Engineer: The target is a GNAT family acetyltransferase from Bacillus wiedmannii.

Target sequence: MDAYKVKIDHVEYEVEKTLKETNGYVFLVEFAGGSQWVDEDDTREVLFECDECGRETWVEAGTWALNRGFCYSCNCDYEGG

Starting binder: SEVDAARGILTMPFPMSKKTLADLDVVGRFFKAEVVRTRRKAAEVTGFPESDIRAHGTAKRDGKALEVRIRFRFLNPKGLTEALLRLLQ

Modelled complex:
Amino acid sequence: MDAYKVKIDHVEYEVEKTLKETNGYVFLVEFAGGSQWVDEDDTREVLFECDECGRETWVEAGTWALNRGFCYSCNCDYEGG
Amino acid sequence: SEVDAARGILTMPFPMSKKTLADLDVVGRFFKAEVVRTRRKAAEVTGFPESDIRAHGTAKRDGKALEVRIRFRFLNPKGLTEALLRLLQ
Repeated sequence: MDAYKVKIDHVEYEVEKTLKETNGYVFLVEFAGGSQWVDEDDTREVLFECDECGRETWVEAGTWALNRGFCYSCNCDYEGG
Repeated sequence: SEVDAARGILTMPFPMSKKTLADLDVVGRFFKAEVVRTRRKAAEVTGFPESDIRAHGTAKRDGKALEVRIRFRFLNPKGLTEALLRLLQ
């Protein structure tokens, strides 16, 4: 999964790079003063293209849907429900 | 390294070569590993379970160093100041 944007304190920021680690994602985020690495846990929501259906979607940080790279609908189907 | 105990922030410089700082995969993985390690050390120092400690951070390049800034949030705030002071030892 490669994120397009993250939402931090109700403000959207562009994402330059996404890395998936064992304990979640880290993002290289573009700020006015330059790019900084940000832990997924410091973001509220992540905008990406769902790996299953291809739809552009916002998903909350710290969820299984984001961990899998799915929108909420595809994640629900993956979990059998 | 510096501590803002009122806000629960630990700031640490990690000297790195220019070549290493330009390798975004290496830097990103190092940043995440440092956040995980510091949360675990905070739990060891305070005796709180890791589940009671949130450690969130950012990292930016500052000259020939990666500056890692970590904010701690404790579900029980009594240990916050002591944990931050012990992490510097």

Analyst: Every structure and outcome here is computed, and none has been checked by experiment.

Engineer: What does F31W do in the binder's second helix?

Analyst: Binder F31 has no assignable partners, because the starting design has no reliable placement on the target. With the larger tryptophan, predicted binding is weaker. The placement stays uncertain, so the starting design remains the running best.

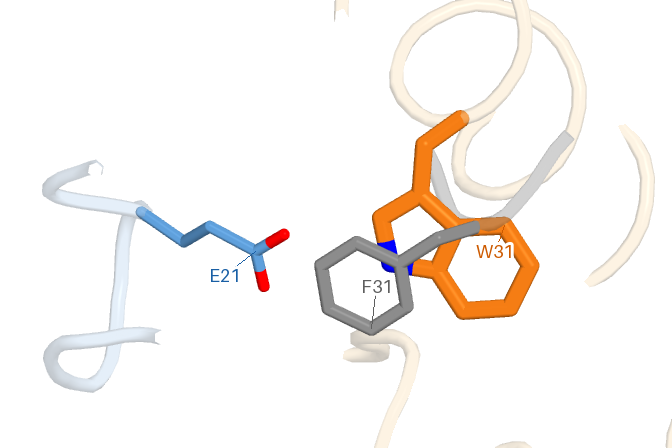
F31W near target E21, with the old binder overlaid on the new pose; close-ups show the old side chain in gray, the new one in orange and target residues in blue. Only one of the repeated predictions is pictured each time, with dashes for its possible hydrogen bonds; the discussion ignores those that don't recur across predictions.

Engineer: What about R29A, in the same helix?

Analyst: R29 likewise has no known partner. The variant is predicted to bind worse. It loses a long, positive side chain, but with neither design convincingly docked, I cannot point to a lost interaction.

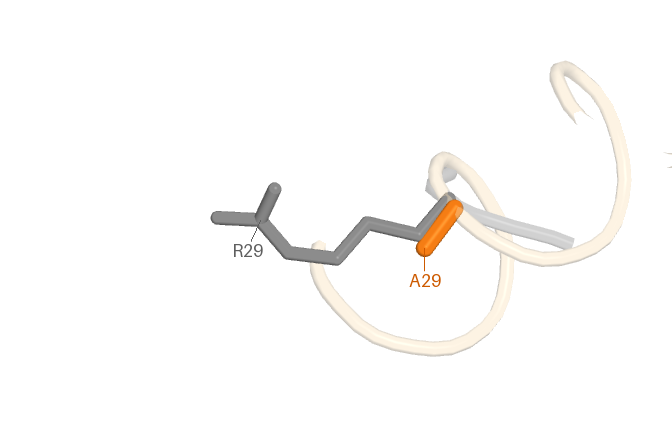
R29A, with the old binder overlaid on the new pose and no target residue close enough to draw.

Engineer: And L24N, also in that helix?

Analyst: The leucine's contacts are undefined. The mutation is predicted to be harmful, and the pose remains unsettled. Asparagine is polar and less suited to helices, though either explanation is a guess.

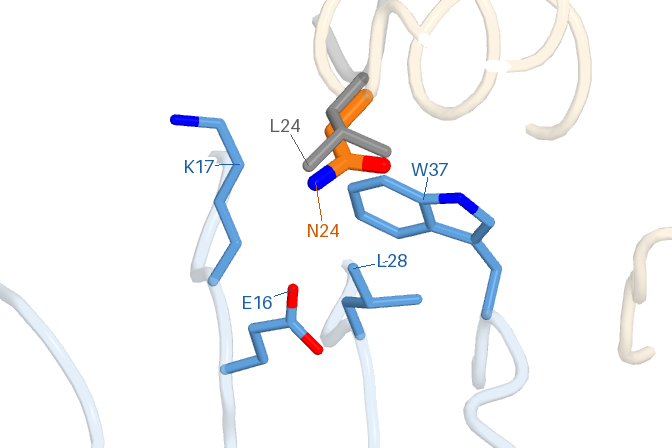
L24N with target E16, K17, L28 and W37.

Engineer: How does A59V fare in the binder's third strand?

Analyst: What A59 touches is unknown. Predicted binding is weaker with valine. Its branched side chain generally suits strands, but no dependable complex emerges.

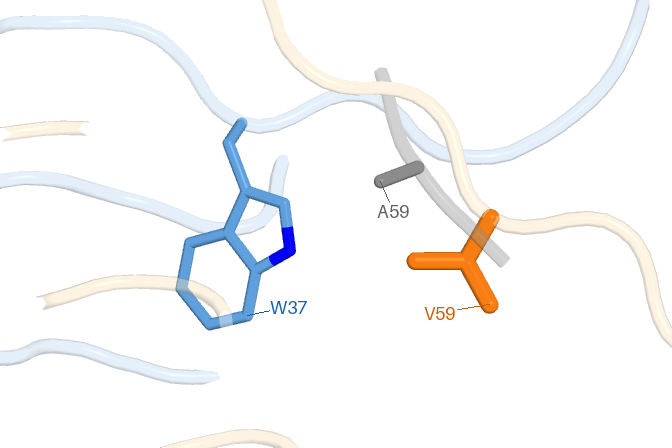
A59V near target W37, with the old binder overlaid on the new pose.

Engineer: Back in the second helix, what happens with D25H?

Analyst: The aspartate cannot be paired with any target residue in the starting design. Exchanging it for histidine is predicted to be deleterious. A negative charge disappears, but the docking is too uncertain to say whether that is why.

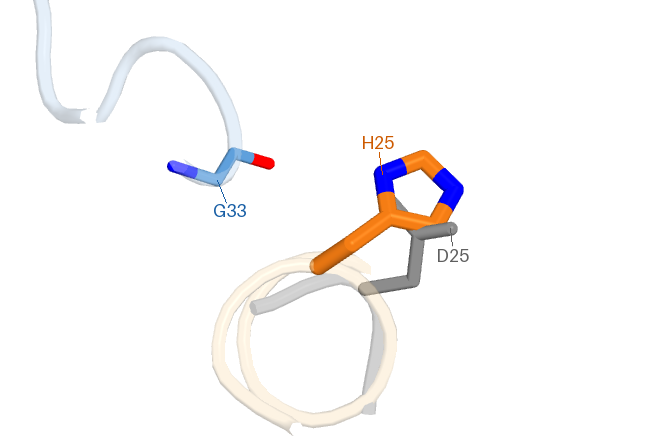
D25H near target G33, with the old binder overlaid on the new pose.

Engineer: What about L24F/G28K/F31L, all in that helix?

Analyst: None of the original three has established contacts. Together, the mutations are predicted to be harmful. Moving the aromatic ring and adding a lysine leaves the pose unresolved, and their separate effects are unknown.

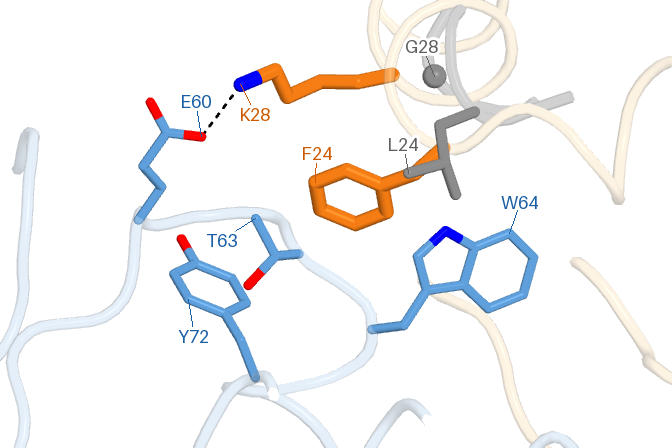
L24F and G28K with target E60, T63, W64 and Y72, the old binder overlaid on the new pose.

Engineer: And F31Y/V35F/A59G, spanning the second helix and third strand?

Analyst: Again, the old residues have no identifiable partners. This combination is predicted to bind worse. The helix gains bulk and the strand gains flexibility, but with no trustworthy pose I cannot single out either.

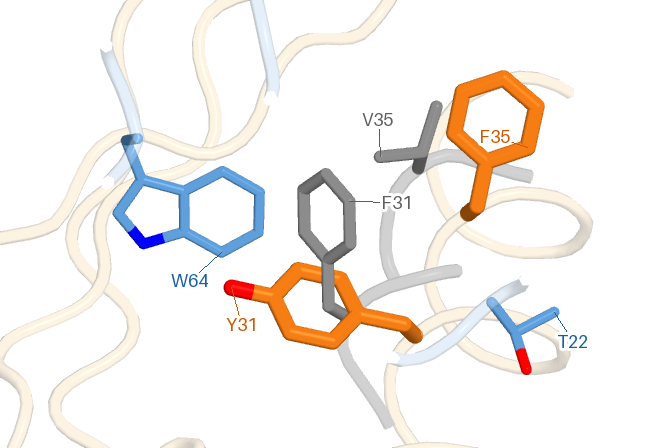
F31Y and V35F with target T22 and W64, the old binder overlaid on the new pose.

Engineer: What does F31Q do to the binder?

Analyst: It replaces that same phenylalanine, whose contacts are undetermined, with a polar amide. Predicted binding is weaker, and the placement is still doubtful. Both single substitutions here trail phenylalanine, which tentatively suggests that its size and nonpolar ring suit the position.

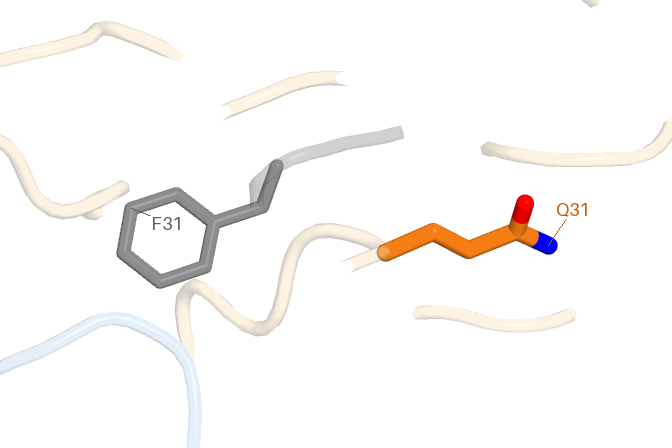
F31Q, with the old binder overlaid on the new pose and no target residue close enough to draw.

Engineer: How about A59L in the third strand?

Analyst: The alanine still has no defined partner. Leucine is predicted to be deleterious, with no credible docking to explain it. The starting design is still the running best.

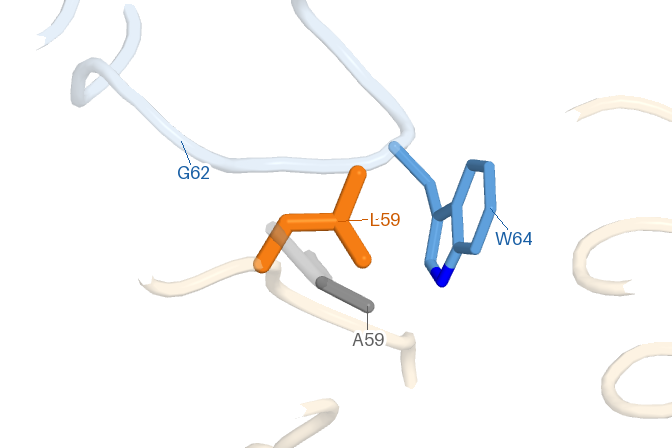
A59L near target G62 and W64, with the old binder overlaid on the new pose.

Engineer: What happens with A83E, in the binder's third helix?

Analyst: A83 has no known target contact either. Predicted binding is far stronger, and this becomes the running best. The binder now has a defined pose, with its second helix and third strand against the target. Yet E83 makes no lasting contact with the target, so the contacts do not explain the gain. An indirect effect on the binder's fold or surface charge is possible.

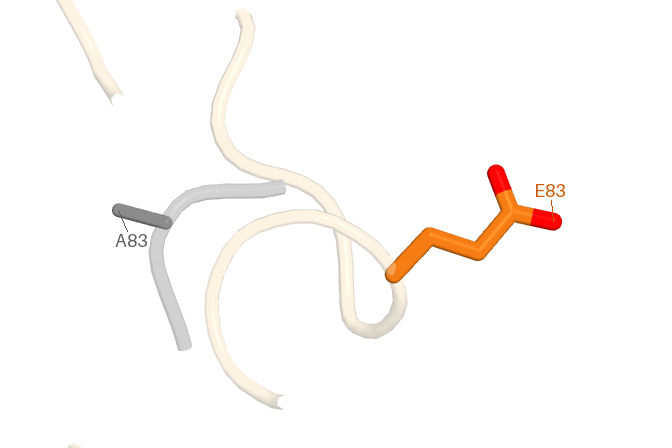
A83E, with the old binder overlaid on the new pose and no target residue close enough to draw.

Engineer: With E83 in place, what does L24E do in the second helix?

Analyst: Binder L24 rests against target K17, L28 and W37. The variant is predicted to bind far worse, and the defined pose is lost. Although glutamate could in principle pair with K17, the leucine and tryptophan offer a largely nonpolar surface that is probably costly to cover with a charge. That also fits the tentative result for polar asparagine. Leucine stays.

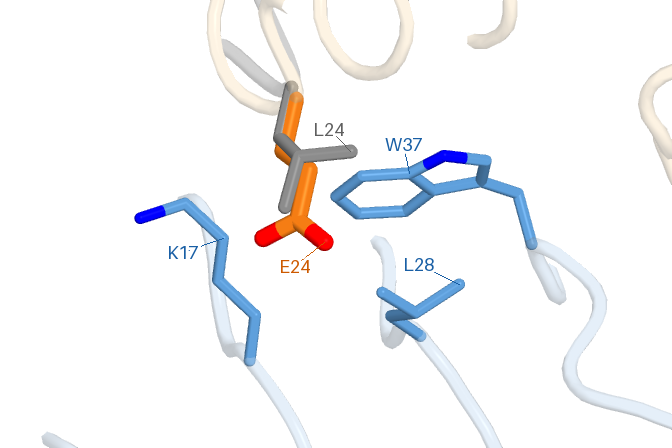
L24E with target K17, L28 and W37.

Engineer: And H56F, in the third strand?

Analyst: Binder H56 hydrogen-bonds to target Q36 and lies against V38. The mutation is predicted to be highly beneficial and joins E83 in the running best. Phenylalanine gives up the hydrogen bond, keeps the contact with V38 and also meets the target's F31. A nonpolar ring probably matches those two hydrophobic side chains well enough to outweigh the lost bond.

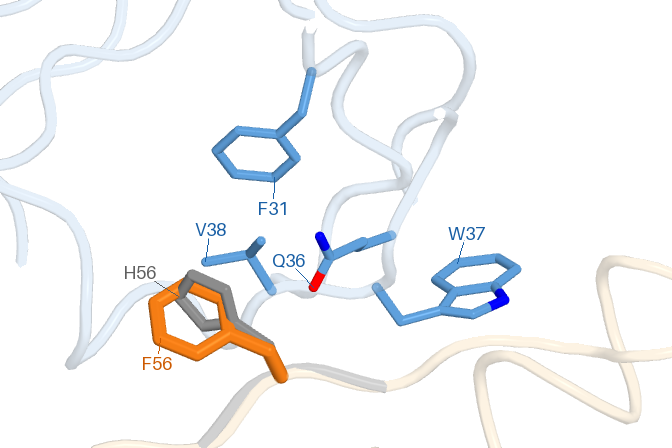
H56F with target F31, Q36, W37 and V38.

Engineer: What about V36T/K60Q/G63D?

Analyst: Binder V36, in the second helix, only grazes target N23. K60 in the third strand and G63 in a loop have no persistent target contacts. Predicted binding is stronger, and all three mutations enter the running best. T36 now hydrogen-bonds to N23, while Q60 and D63 still hold no steady contact. Threonine adds a hydroxyl while keeping roughly valine's shape, which plausibly suits that polar loop residue. No variant isolates it, however, so the other two may contribute.

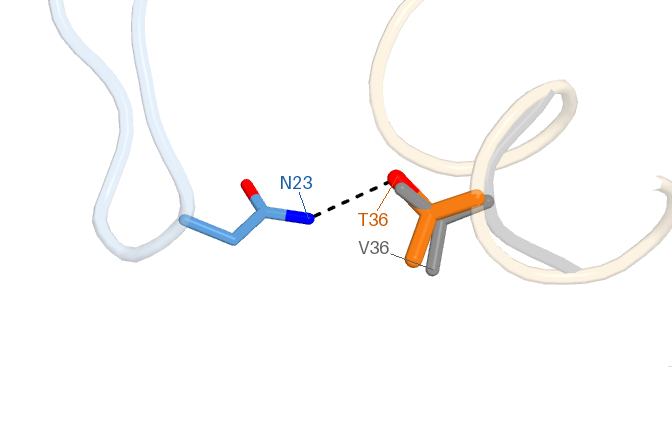
V36T with target N23.

Engineer: How does V27T/K32F/F56V fare?

Analyst: In the second helix, binder V27 leans on target W37, while K32 lies along target E21, N23, G24, V26 and D39, forming a salt bridge with D39. On the strand, F56 covers target F31 and V38. The combination is predicted to bind far worse and has no reliable pose, so it is dropped. It puts a hydroxyl beside the tryptophan, removes a positive charge from an acidic patch and shrinks a hydrophobic contact. Any of these could be responsible.

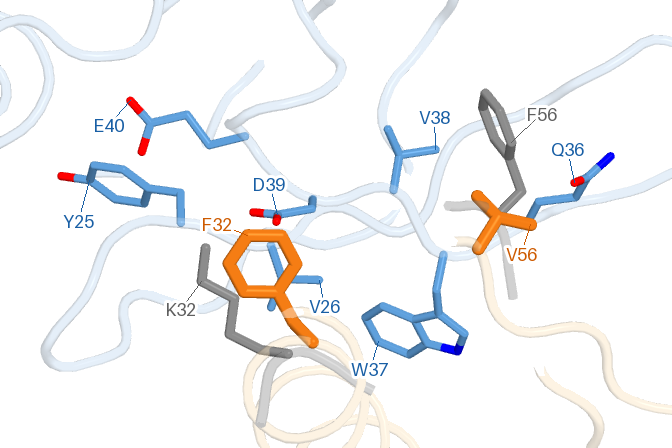
K32F and F56V, with the variant overlaid on the earlier pose and target Y25, V26, Q36, W37, V38, D39 and E40 drawn.

Engineer: What does V27N do on its own?

Analyst: It replaces the binder valine that sits against target W37. This is predicted to be very harmful, and the binder no longer docks convincingly. The tryptophan probably needs a nonpolar neighbor, and asparagine may also unsettle the helix. That is consistent with the variant containing V27T, without showing that threonine causes that loss. Valine stays.

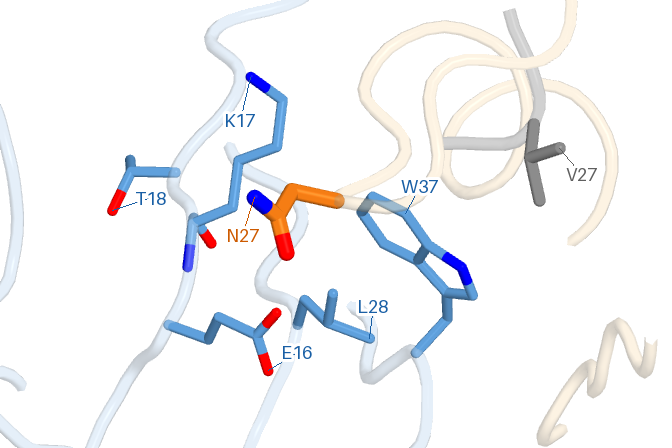
V27N, with the variant overlaid on the earlier pose and target E16, K17, T18, L28 and W37 drawn.

Engineer: And A55Q, in the third strand?

Analyst: Binder A55 hydrogen-bonds through its backbone to target D42. With glutamine, predicted binding is much weaker, so alanine stays. Q55 only brushes D42, and the interface rearranges. Binder F56 now touches D42, G57 makes a backbone hydrogen bond to it, and T58 hydrogen-bonds to target Q36. Meanwhile, binder L24 and V27 both leave target W37, and binder R39 loses its salt bridge to target D39. The longer side chain may shift the strand and pull the helix away, at a cost the new contacts do not repay.

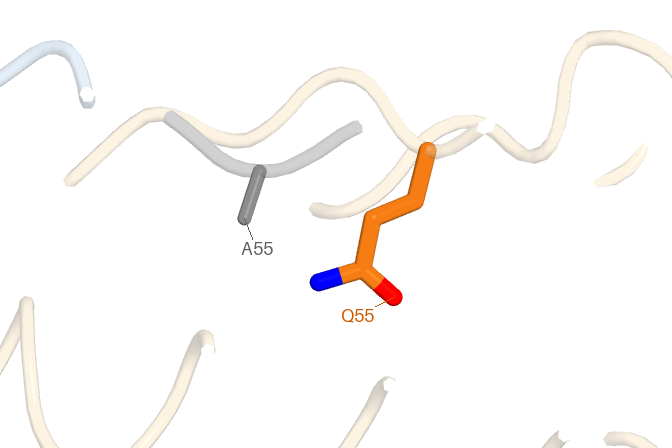
A55Q, with the old binder overlaid on the new pose and no target residue close enough to draw.

Engineer: Which design comes out best overall?

Analyst: The one carrying V36T/H56F/K60Q/G63D/A83E. It is predicted to bind far better than the starting design, and its interface is modelled with confidence.

Final binder: SEVDAARGILTMPFPMSKKTLADLDVVGRFFKAEVTRTRRKAAEVTGFPESDIRAFGTAQRDDKALEVRIRFRFLNPKGLTEELLRLLQ

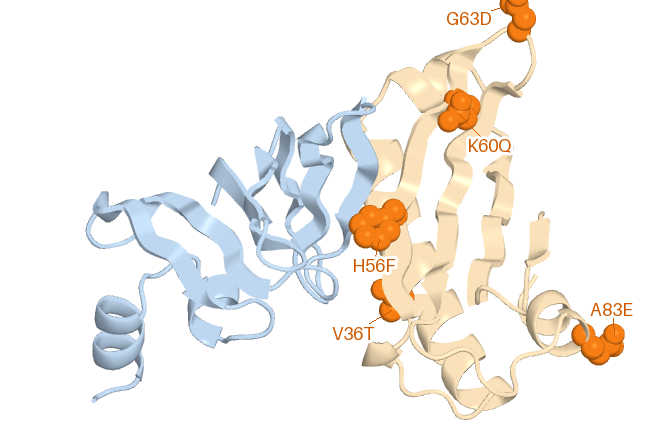
The whole final complex, with the target in pale blue, the binder in pale orange and side chains that differ from the start as orange spheres.

Engineer: What does this target want from a binder?

Analyst: The predictions favor a helix and a strand that together cover the nonpolar side chains on the target's strands. On the helix, binder L24 and V27 supply aliphatic contacts to target W37, and binder F31 lays an aromatic ring against target V26, W37, V38 and D39. On the strand, phenylalanine is preferred to histidine at position 56, facing target F31 and V38. Beside it, the small A55 bonds through its backbone to target D42, and G57 pairs backbone to backbone with W37.

Around that core, the modelled interface uses complementary charges. Binder K32 pairs with target D39, R39 with D39 and D42, R54 with D9, and D25 with K17. A small hydroxyl-bearing side chain at binder position 36 reaches target N23. Most of these polar contacts are never tested individually in the docked design, so their importance is less certain. Glutamate at binder position 83 is also favored, for reasons the interface does not reveal.

The predictions argue against polar or charged side chains at binder positions 24 and 27, against a long side chain like glutamine at 55, and against gaining peripheral hydrogen bonds at the expense of the packing around target W37.